Client: The target is an archaeal phosphoglycerate mutase (2,3-diphosphoglycerate-dependent).

Target sequence: MELAIYLFRHGHVTDKNIFCGWLDLPLSKKGIKEAQTLAKKLSKEKIDVGFCSDQIRGKQCLAEVLKYHKNAKVIVDVRICERNYGELTGHKKEEFKSKFPKEYEEIHRGYNANIPSGENFSDVSKRVFSFMNDLFEFMQKEKCNVAISAHTNSLRLIQEYMENLSKEEATKLEHKPENYKKYVINFE

Starting minibinder: EEEEEEFDFDEDSEEELDRFAERLAELAKKRGINKEKALAFLRELFAKGLRITKMIIHDKNRIEILLSDGGTLYIHPKGLVISADN

This is the structural model for those sequences.
């Protein structure tokens, strides 16, 4: 039995390049256009269920995609929300990188970095992998093709799960908002 | 320790299919993939016009199988997974 996952991230919320995290910002005009471009690419695919986090930018991106999949169901799951940046939330990444380049590298590449009041990749992986285990069971039971509207870091960890990436490889992944990753799964 | 094996399926050579199916079954036996399942999967791939170009063995848990269209096949606990960027 062959089923598909379509994995993508939301478009831009701002041009300032901040630690967005759990700050619930909507998509910008640019972000909406990016989601519309993505939606056209996915318009001929089969999507039965769309998953997004509780964050509005992920919901908006999925809504654009599902305009071409009007019978698709939407499921909100908080386990795929963006990394919580804690006390870094709202700060500009380039300013932080300039002032604290070693700390910035540890946050971006260190799987077990300490982020006050926030999450490191290890923390995010626990909730994202839990979601992915449930998703595989759900897909197999419901025999459905799914879309996942994720965020930068939750998407990295979904790819780690799907591709058995090393921790170093997963933290280095980059994704364009107008692109998607397709996984075709042959279930037993 | 990383290993690489390159494959060139000039045609739908039964010997190359058999060799690869046996190798895939060896590497994926914990996932319940025997030679018969590997052959069936390979024939399905070939029917879609896909060919295997390279196998990269990173470790016992991570094997990447490169496809002619730029996609990658992974051996996952829940089944065989083909990925593609779009």
């Amino acid at each position: 039995m062959e089923l598909a996952i379509y994995l993508f991230r939301h478009g831009h919320v701002t041009d300032k390049n901040i630690f967005c995290g759990w700050l619930d910002l909507p998509l910008s005009k640019k972000g909406i256009k990016e989601a519309q471009t993505l939606a056209k690419k996915l318009s001929k695919e089969k999507i039965d269920v769309g998953f997004c986090s509780d964050q509005i930018r992920g919901k908006q991106c999925l809504a654009e995609v599902l305009k071409y999949h009007k019978n698709a169901k939407v499921i909100v799951d908080v386990r795929i929300c963006e990394r919580n940046y804690g006390e870094l939330t709202g700060h500009k990444k380039e300013e932080f990188k300039s002032k604290f380049p070693k700390e910035y590298e540890e946050i971006h590449r260190g799987y077990n970095a300490n982020i006050p009041s926030g999450e490191n990749f290890s923390d995010v992986s626990k909730r994202v992998f839990s979601f992915m285990n449930d998703l595989f069971e759900f897909m197999q039971k419901e025999k459905c093709n799914v879309a996942i509207s994720a965020h930068t870091n939750s998407l990295r960890l979904i790819q780690e799960y799907m591709e058995n990436l090393s921790k170093e490889e997963a933290t280095k992944l980059e994704h364009k908002p107008e692109n998607y990753k397709k996984y075709v799964i042959n279930f037993e | 320790e990383e290993e690489e094996e390159e494959f060139d399926f000039d045609e739908d050579s039964e010997e190359e299919l058999d060799r690869f199916a046996e190798r895939l079954a060896e590497l994926a036996k914990k996932r319940g993939i025997n030679k018969e399942k590997a052959l069936a999967f390979l024939r399905e791939l070939f029917a879609k016009g896909l060919r295997i170009t390279k196998m990269i063995i990173h470790d016992k848990n991570r094997i990447e199988i490169l496809l002619s269209d730029g996609g990658t096949l992974y051996i996952h606990p829940k089944g065989l997974v083909i990925s593609a960027d779009n």

Consultant: All structures and outcomes here are a model's predictions, plausible but untested by measurement.

Client: The first step is R62Y+A84I. Is predicted binding stronger or weaker?

Consultant: Much weaker. In the binder's third strand, R62 touches target N164 and L165 and forms a salt bridge with E169, which tyrosine cannot do. In its last strand, A84 pairs backbones with target K182. The variant cannot be placed reliably, so blame is uncertain.

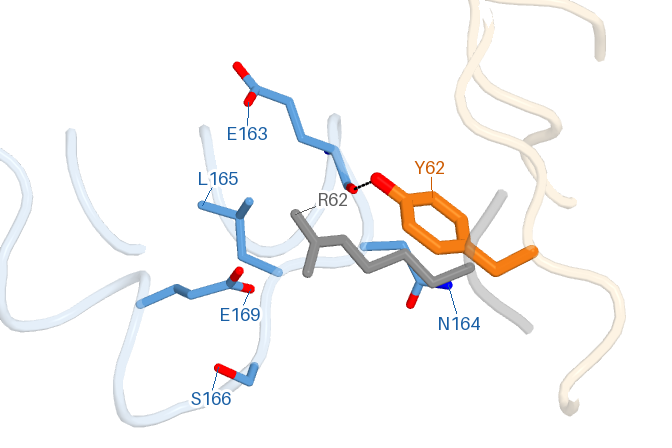
R62Y near target N164, L165 and E169, with the old side chain gray, the new one orange and target residues blue. In every panel, a dashed line is a polar contact in that particular model; the description keeps to bonds found in a majority of the models.

Client: Is K37R+P77K predicted to retain less affinity than the starting design?

Consultant: No, it holds more and becomes the current lead. In the binder's second helix, K37 forms a salt bridge with target E188; arginine lies against E188 and hydrogen-bonds to the N186 backbone, plausibly through its longer reach. Binder F41 also meets N186. Loop residue P77 has no steady contact, while lysine grazes target N133 and Y161. Either substitution could be responsible.

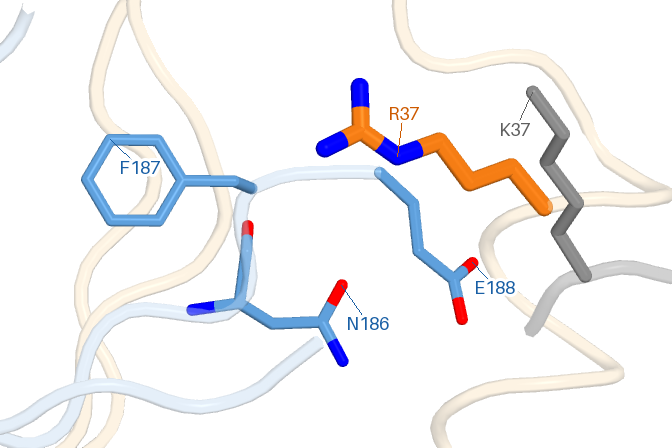
K37R beside target N186, F187 and E188.

Client: Is the expected effect of H76D+D85F on affinity positive, negative or null?

Consultant: Strongly negative. Binder loop residue H76 rests against target F136, Y161 and M162, a greasy patch that probably disfavors aspartate. Phenylalanine cannot keep last-strand D85's salt bridge to target K181. No dependable complex emerges to test either explanation.

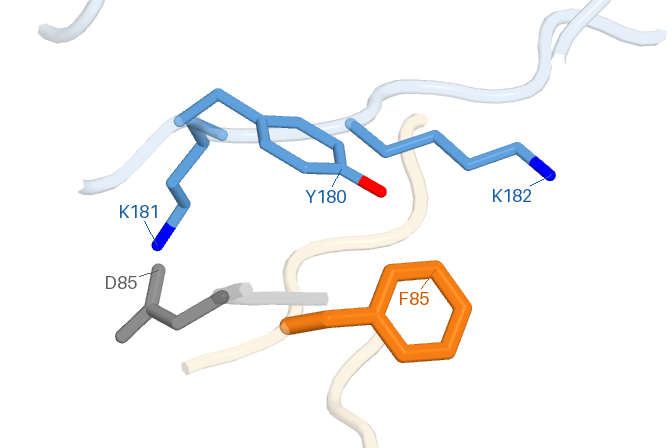
D85F, laid onto the earlier pose, near target Y180, K181 and K182.

Client: Following R31I+H76W, how does modelled binding compare with the current lead?

Consultant: It is far worse. R31, in the binder's first helix, only brushes target N164. Tryptophan may be too bulky for H76's place beside target F136 and M162, but the variant's placement is too uncertain to tell.

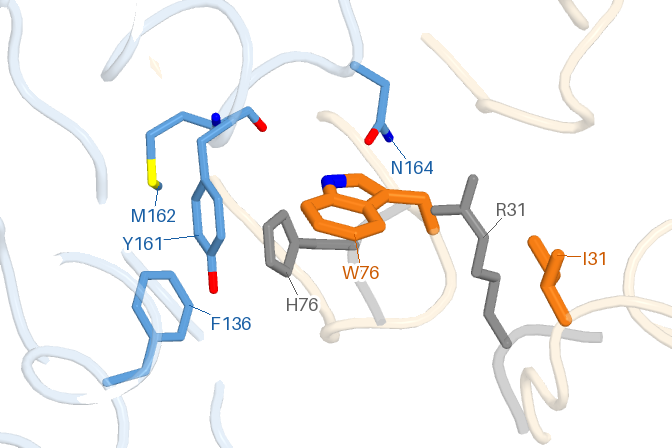
R31I+H76W, laid onto the earlier pose, near target F136, Y161, M162 and N164.

Client: Does N61T+N86Q make predicted binding stronger or weaker?

Consultant: Weaker. The binder's loop loses N61's faint contact with target N164, while terminal Q86 keeps N86's backbone pairing and contact with target Y180. These small changes don't explain the drop.

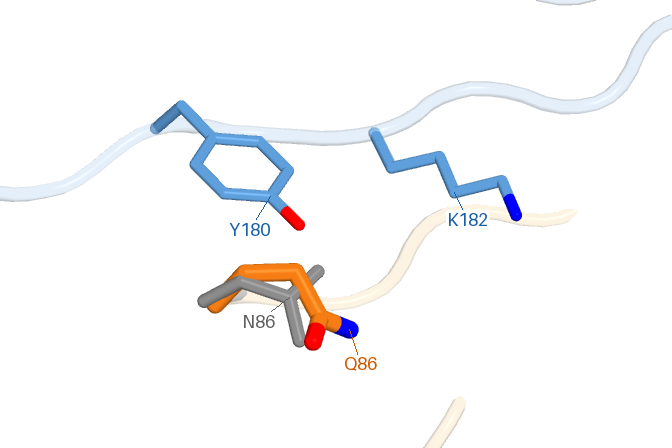
N86Q beside target Y180 and K182.

Client: Is L80D+S83T expected to retain less affinity?

Consultant: Yes, much less. Both sit in the binder's last strand. L80's backbone bond to target N186 passes to V81, and D80 touches target F187. T83 trades serine's contact with target Y183 for pairing with V184. The strand apparently slips by one residue, and binder R37 and F41 lose their hold.

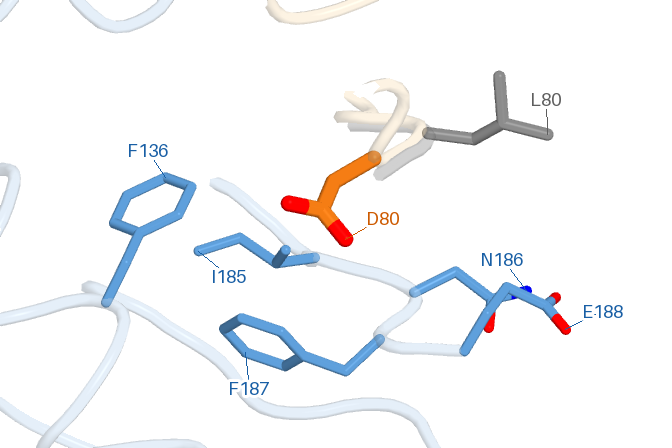
L80D among target F136, N186 and F187.

Client: Positive, negative or null for the predicted effect of L80K+N86K?

Consultant: Strongly negative, with no trustworthy placement. These binder residues pair with target N186 and Y180 at opposite ends of the strand. Charge at 80 may be unwelcome near target F136 and F187, which would fit aspartate too.

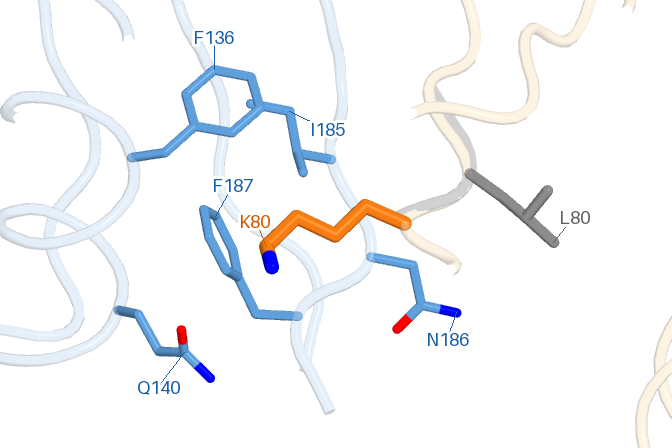
L80K near target F136, N186 and F187.

Client: How does H76Q+N86S compare with the current lead?

Consultant: It is predicted to bind far worse. Glutamine keeps H76's hydrogen bond to the target Y161 backbone but loses the ring's snug contacts. Serine lets go of target Y180, and binder D85 no longer lies against K181, suggesting a fraying strand end.

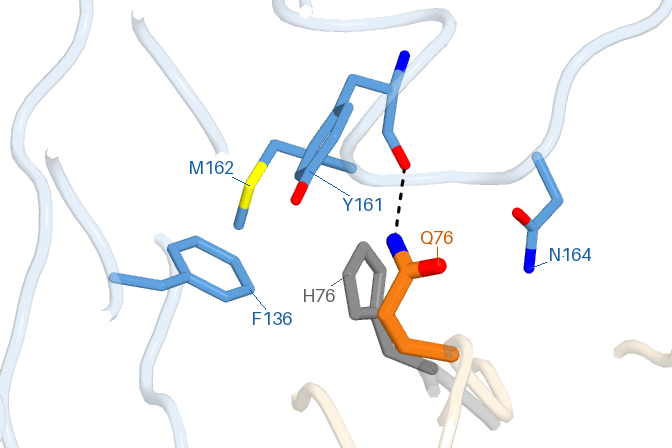
H76Q beside target F136, Y161 and M162.

Client: With R62T+K77N, is modelled binding stronger or weaker?

Consultant: Much weaker, and the model cannot settle on a complex. Binder K77 only grazes the target, so the likelier cause is losing R62's salt bridge to target E169, as with tyrosine.

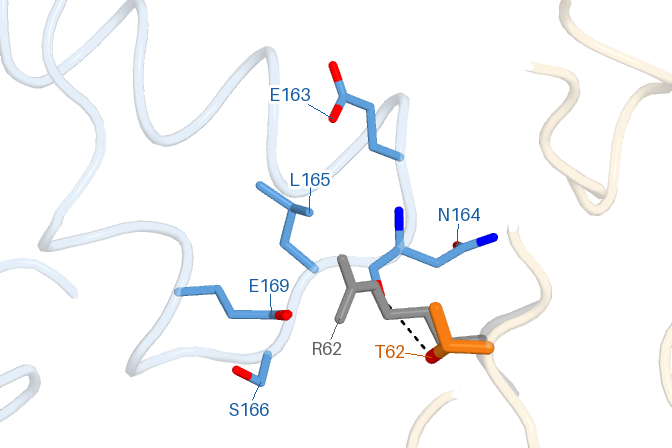
R62T near target N164, L165 and E169.

Client: Does I82F+D85Q retain less predicted affinity?

Consultant: Yes, far less. In the last strand, F82 keeps isoleucine's backbone pairing with target V184 and adds side-chain contact. But neutral Q85 loses the salt bridge to target K181, binder A84 unpairs from K182, and H76 loosens. The added contact apparently cannot compensate.

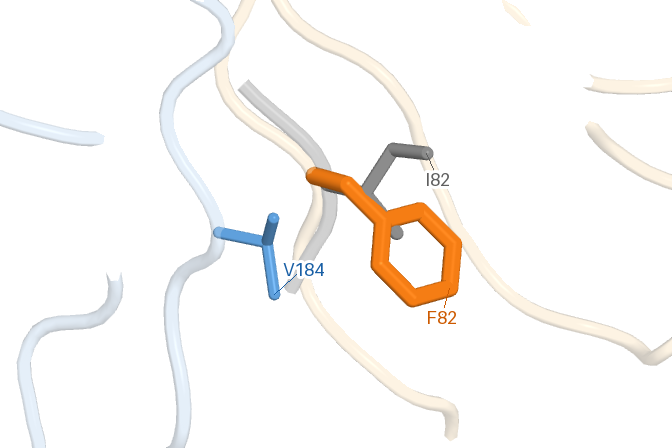
I82F beside target V184.

Client: What sign does the expected effect of R37N+I82M take?

Consultant: Strongly negative. Asparagine is probably too short to reach target N186 and E188 as binder R37 does, and methionine favors strands less than I82, which pairs with target V184. Without a credible complex, both remain guesses.

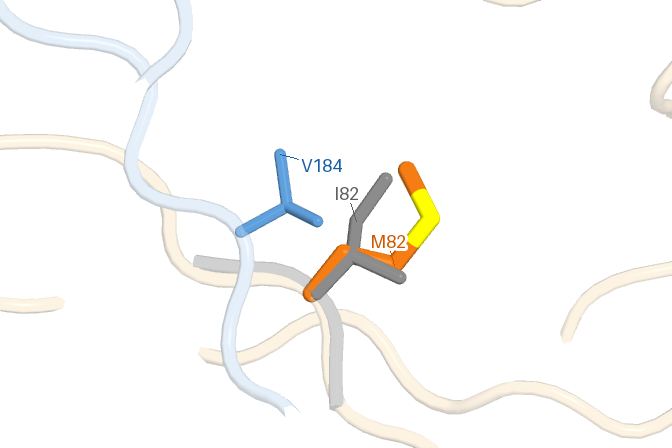
I82M near target V184.

Client: Following E1S+S83A, how does predicted binding compare?

Consultant: It is better, and this becomes the current lead. The binder's first residue has no steady contact either way. Alanine, like S83, sits against target Y183, and shedding the hydroxyl may suit that ring. Binder R62 also settles against target E169. Neither substitution is isolated.

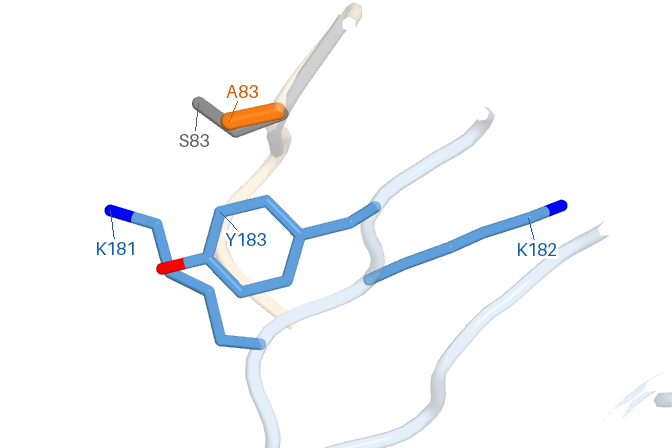
S83A beside target K181, K182 and Y183.

Client: Stronger or weaker predicted binding for A83R+D85F?

Consultant: Weaker. R83 leaves target Y183 to pair with V184, while F85 abandons the K181 salt bridge to pair with K182. The strand seems to slip again. Binder L80 gains hydrophobic contacts, but R37 and F41 lose target N186.

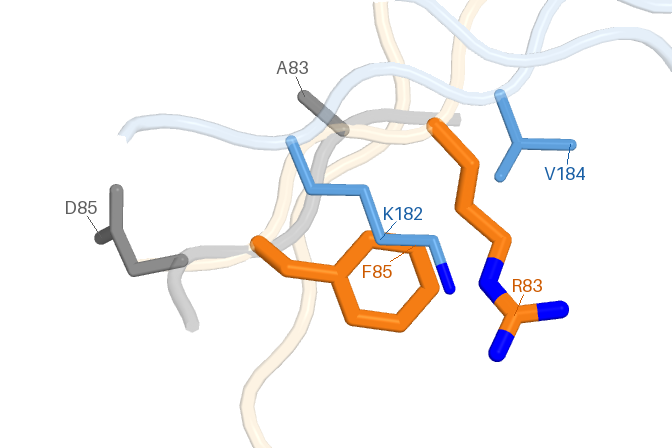
A83R+D85F near target K182 and V184, with the old binder laid onto the new pose.

Client: Is H76G+L80F expected to retain less affinity?

Consultant: No, it holds more and becomes the current lead. Glycine gives up H76's contacts with target F136, Y161 and M162, so those are dispensable here. F80 keeps leucine's backbone pairing with target N186, and binder K78 gains contact with F187. Glycine may let the loop turn more easily, unlike the other replacements, or phenylalanine may suit the nearby aromatics; the contacts don't decide.

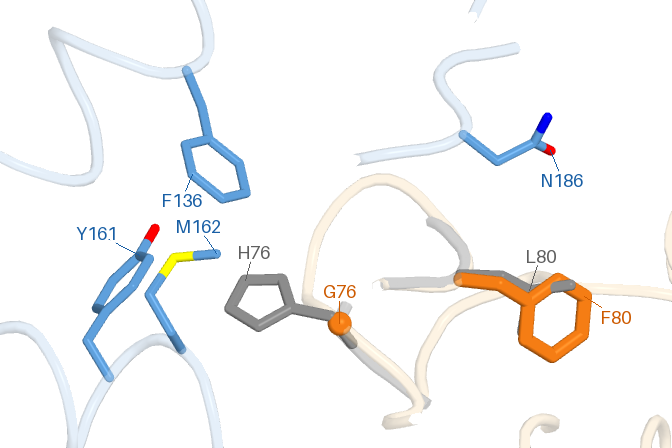
H76G+L80F near target F136, Y161, M162 and N186.

Client: Is the modelled effect of K78Q+A83R positive, negative or null?

Consultant: Strongly negative. Binder loop residue K78 lies against target F136 and F187; glutamine keeps F136 and hydrogen-bonds to N133 and Y161. R83 again leaves target Y183 for V184. The binder shifts, and its R37, F41 and F80 all lose target N186.

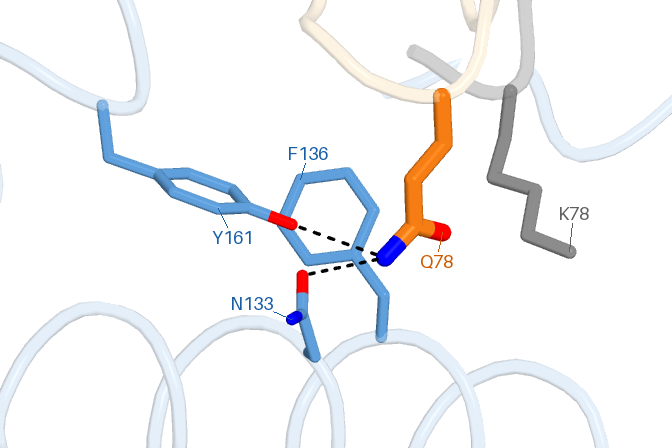
K78Q near target N133, F136 and Y161, with the old binder laid onto the new pose.

Client: And how does K78Q+D85F compare with the current lead?

Consultant: Predicted binding is far worse. Q78 keeps lysine's contacts with target F136 and F187. F85 touches target N179 and K181 but cannot form aspartate's salt bridge, a plausible cost, though glutamine may contribute.

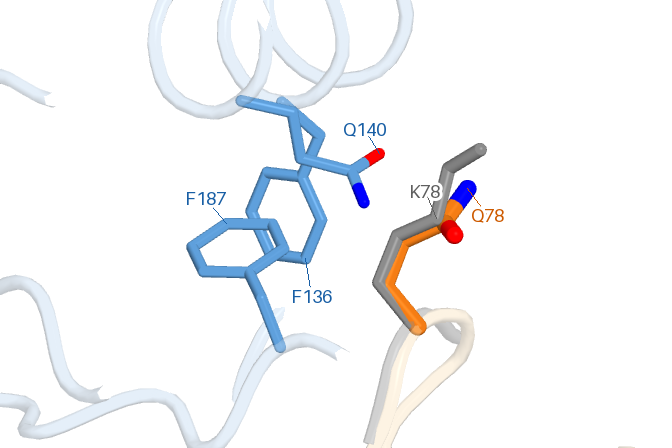
K78Q beside target F136, Q140 and F187.

Client: Which design comes out best overall?

Consultant: The one carrying E1S+K37R+H76G+P77K+L80F+S83A. It is predicted to bind far better than the start, with a confidently modelled interface.

Final sequence: SEEEEEFDFDEDSEEELDRFAERLAELAKKRGINKERALAFLRELFAKGLRITKMIIHDKNRIEILLSDGGTLYIGKKGFVIAADN

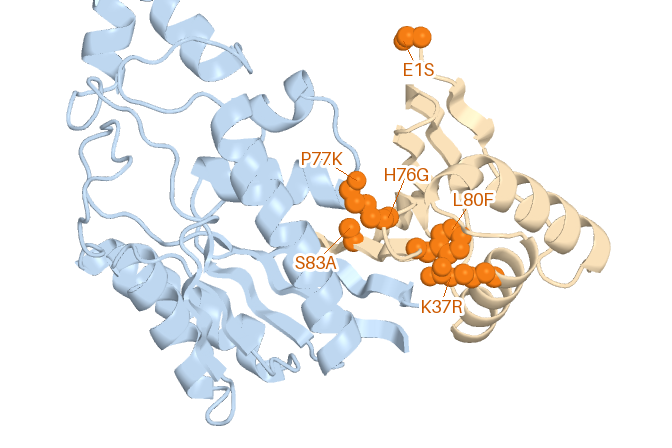
The final complex, with the target pale blue, the binder pale orange and side chains that differ from the start as orange spheres.

Client: What does this target want from a binder?

Consultant: The predictions favor a strand that extends the target's sheet, with binder positions 80, 82, 84 and 86 pairing backbones with target N186, V184, K182 and Y180. Along it they favor a hydrophobic residue at 80, valine at 81 against target M162, Y183 and I185, small alanine at 83 against Y183, and aspartate at 85 for K181.

Around that strand, they favor binder arginines at 37 and 62 for target E188 and E169, F41 against target N186, Y74 hydrogen-bonding to target E163, and K78 against target F136 and F187. Glycine at 76 works alongside F80.

Since substitutions come in pairs, individual preferences are inferences. Still, the predictions argue against charge at 80, larger side chains at 83, replacing I82 or N86, and giving up the salt bridges at 62 and 85. New contacts do not appear to pay for pulling the strand out of register.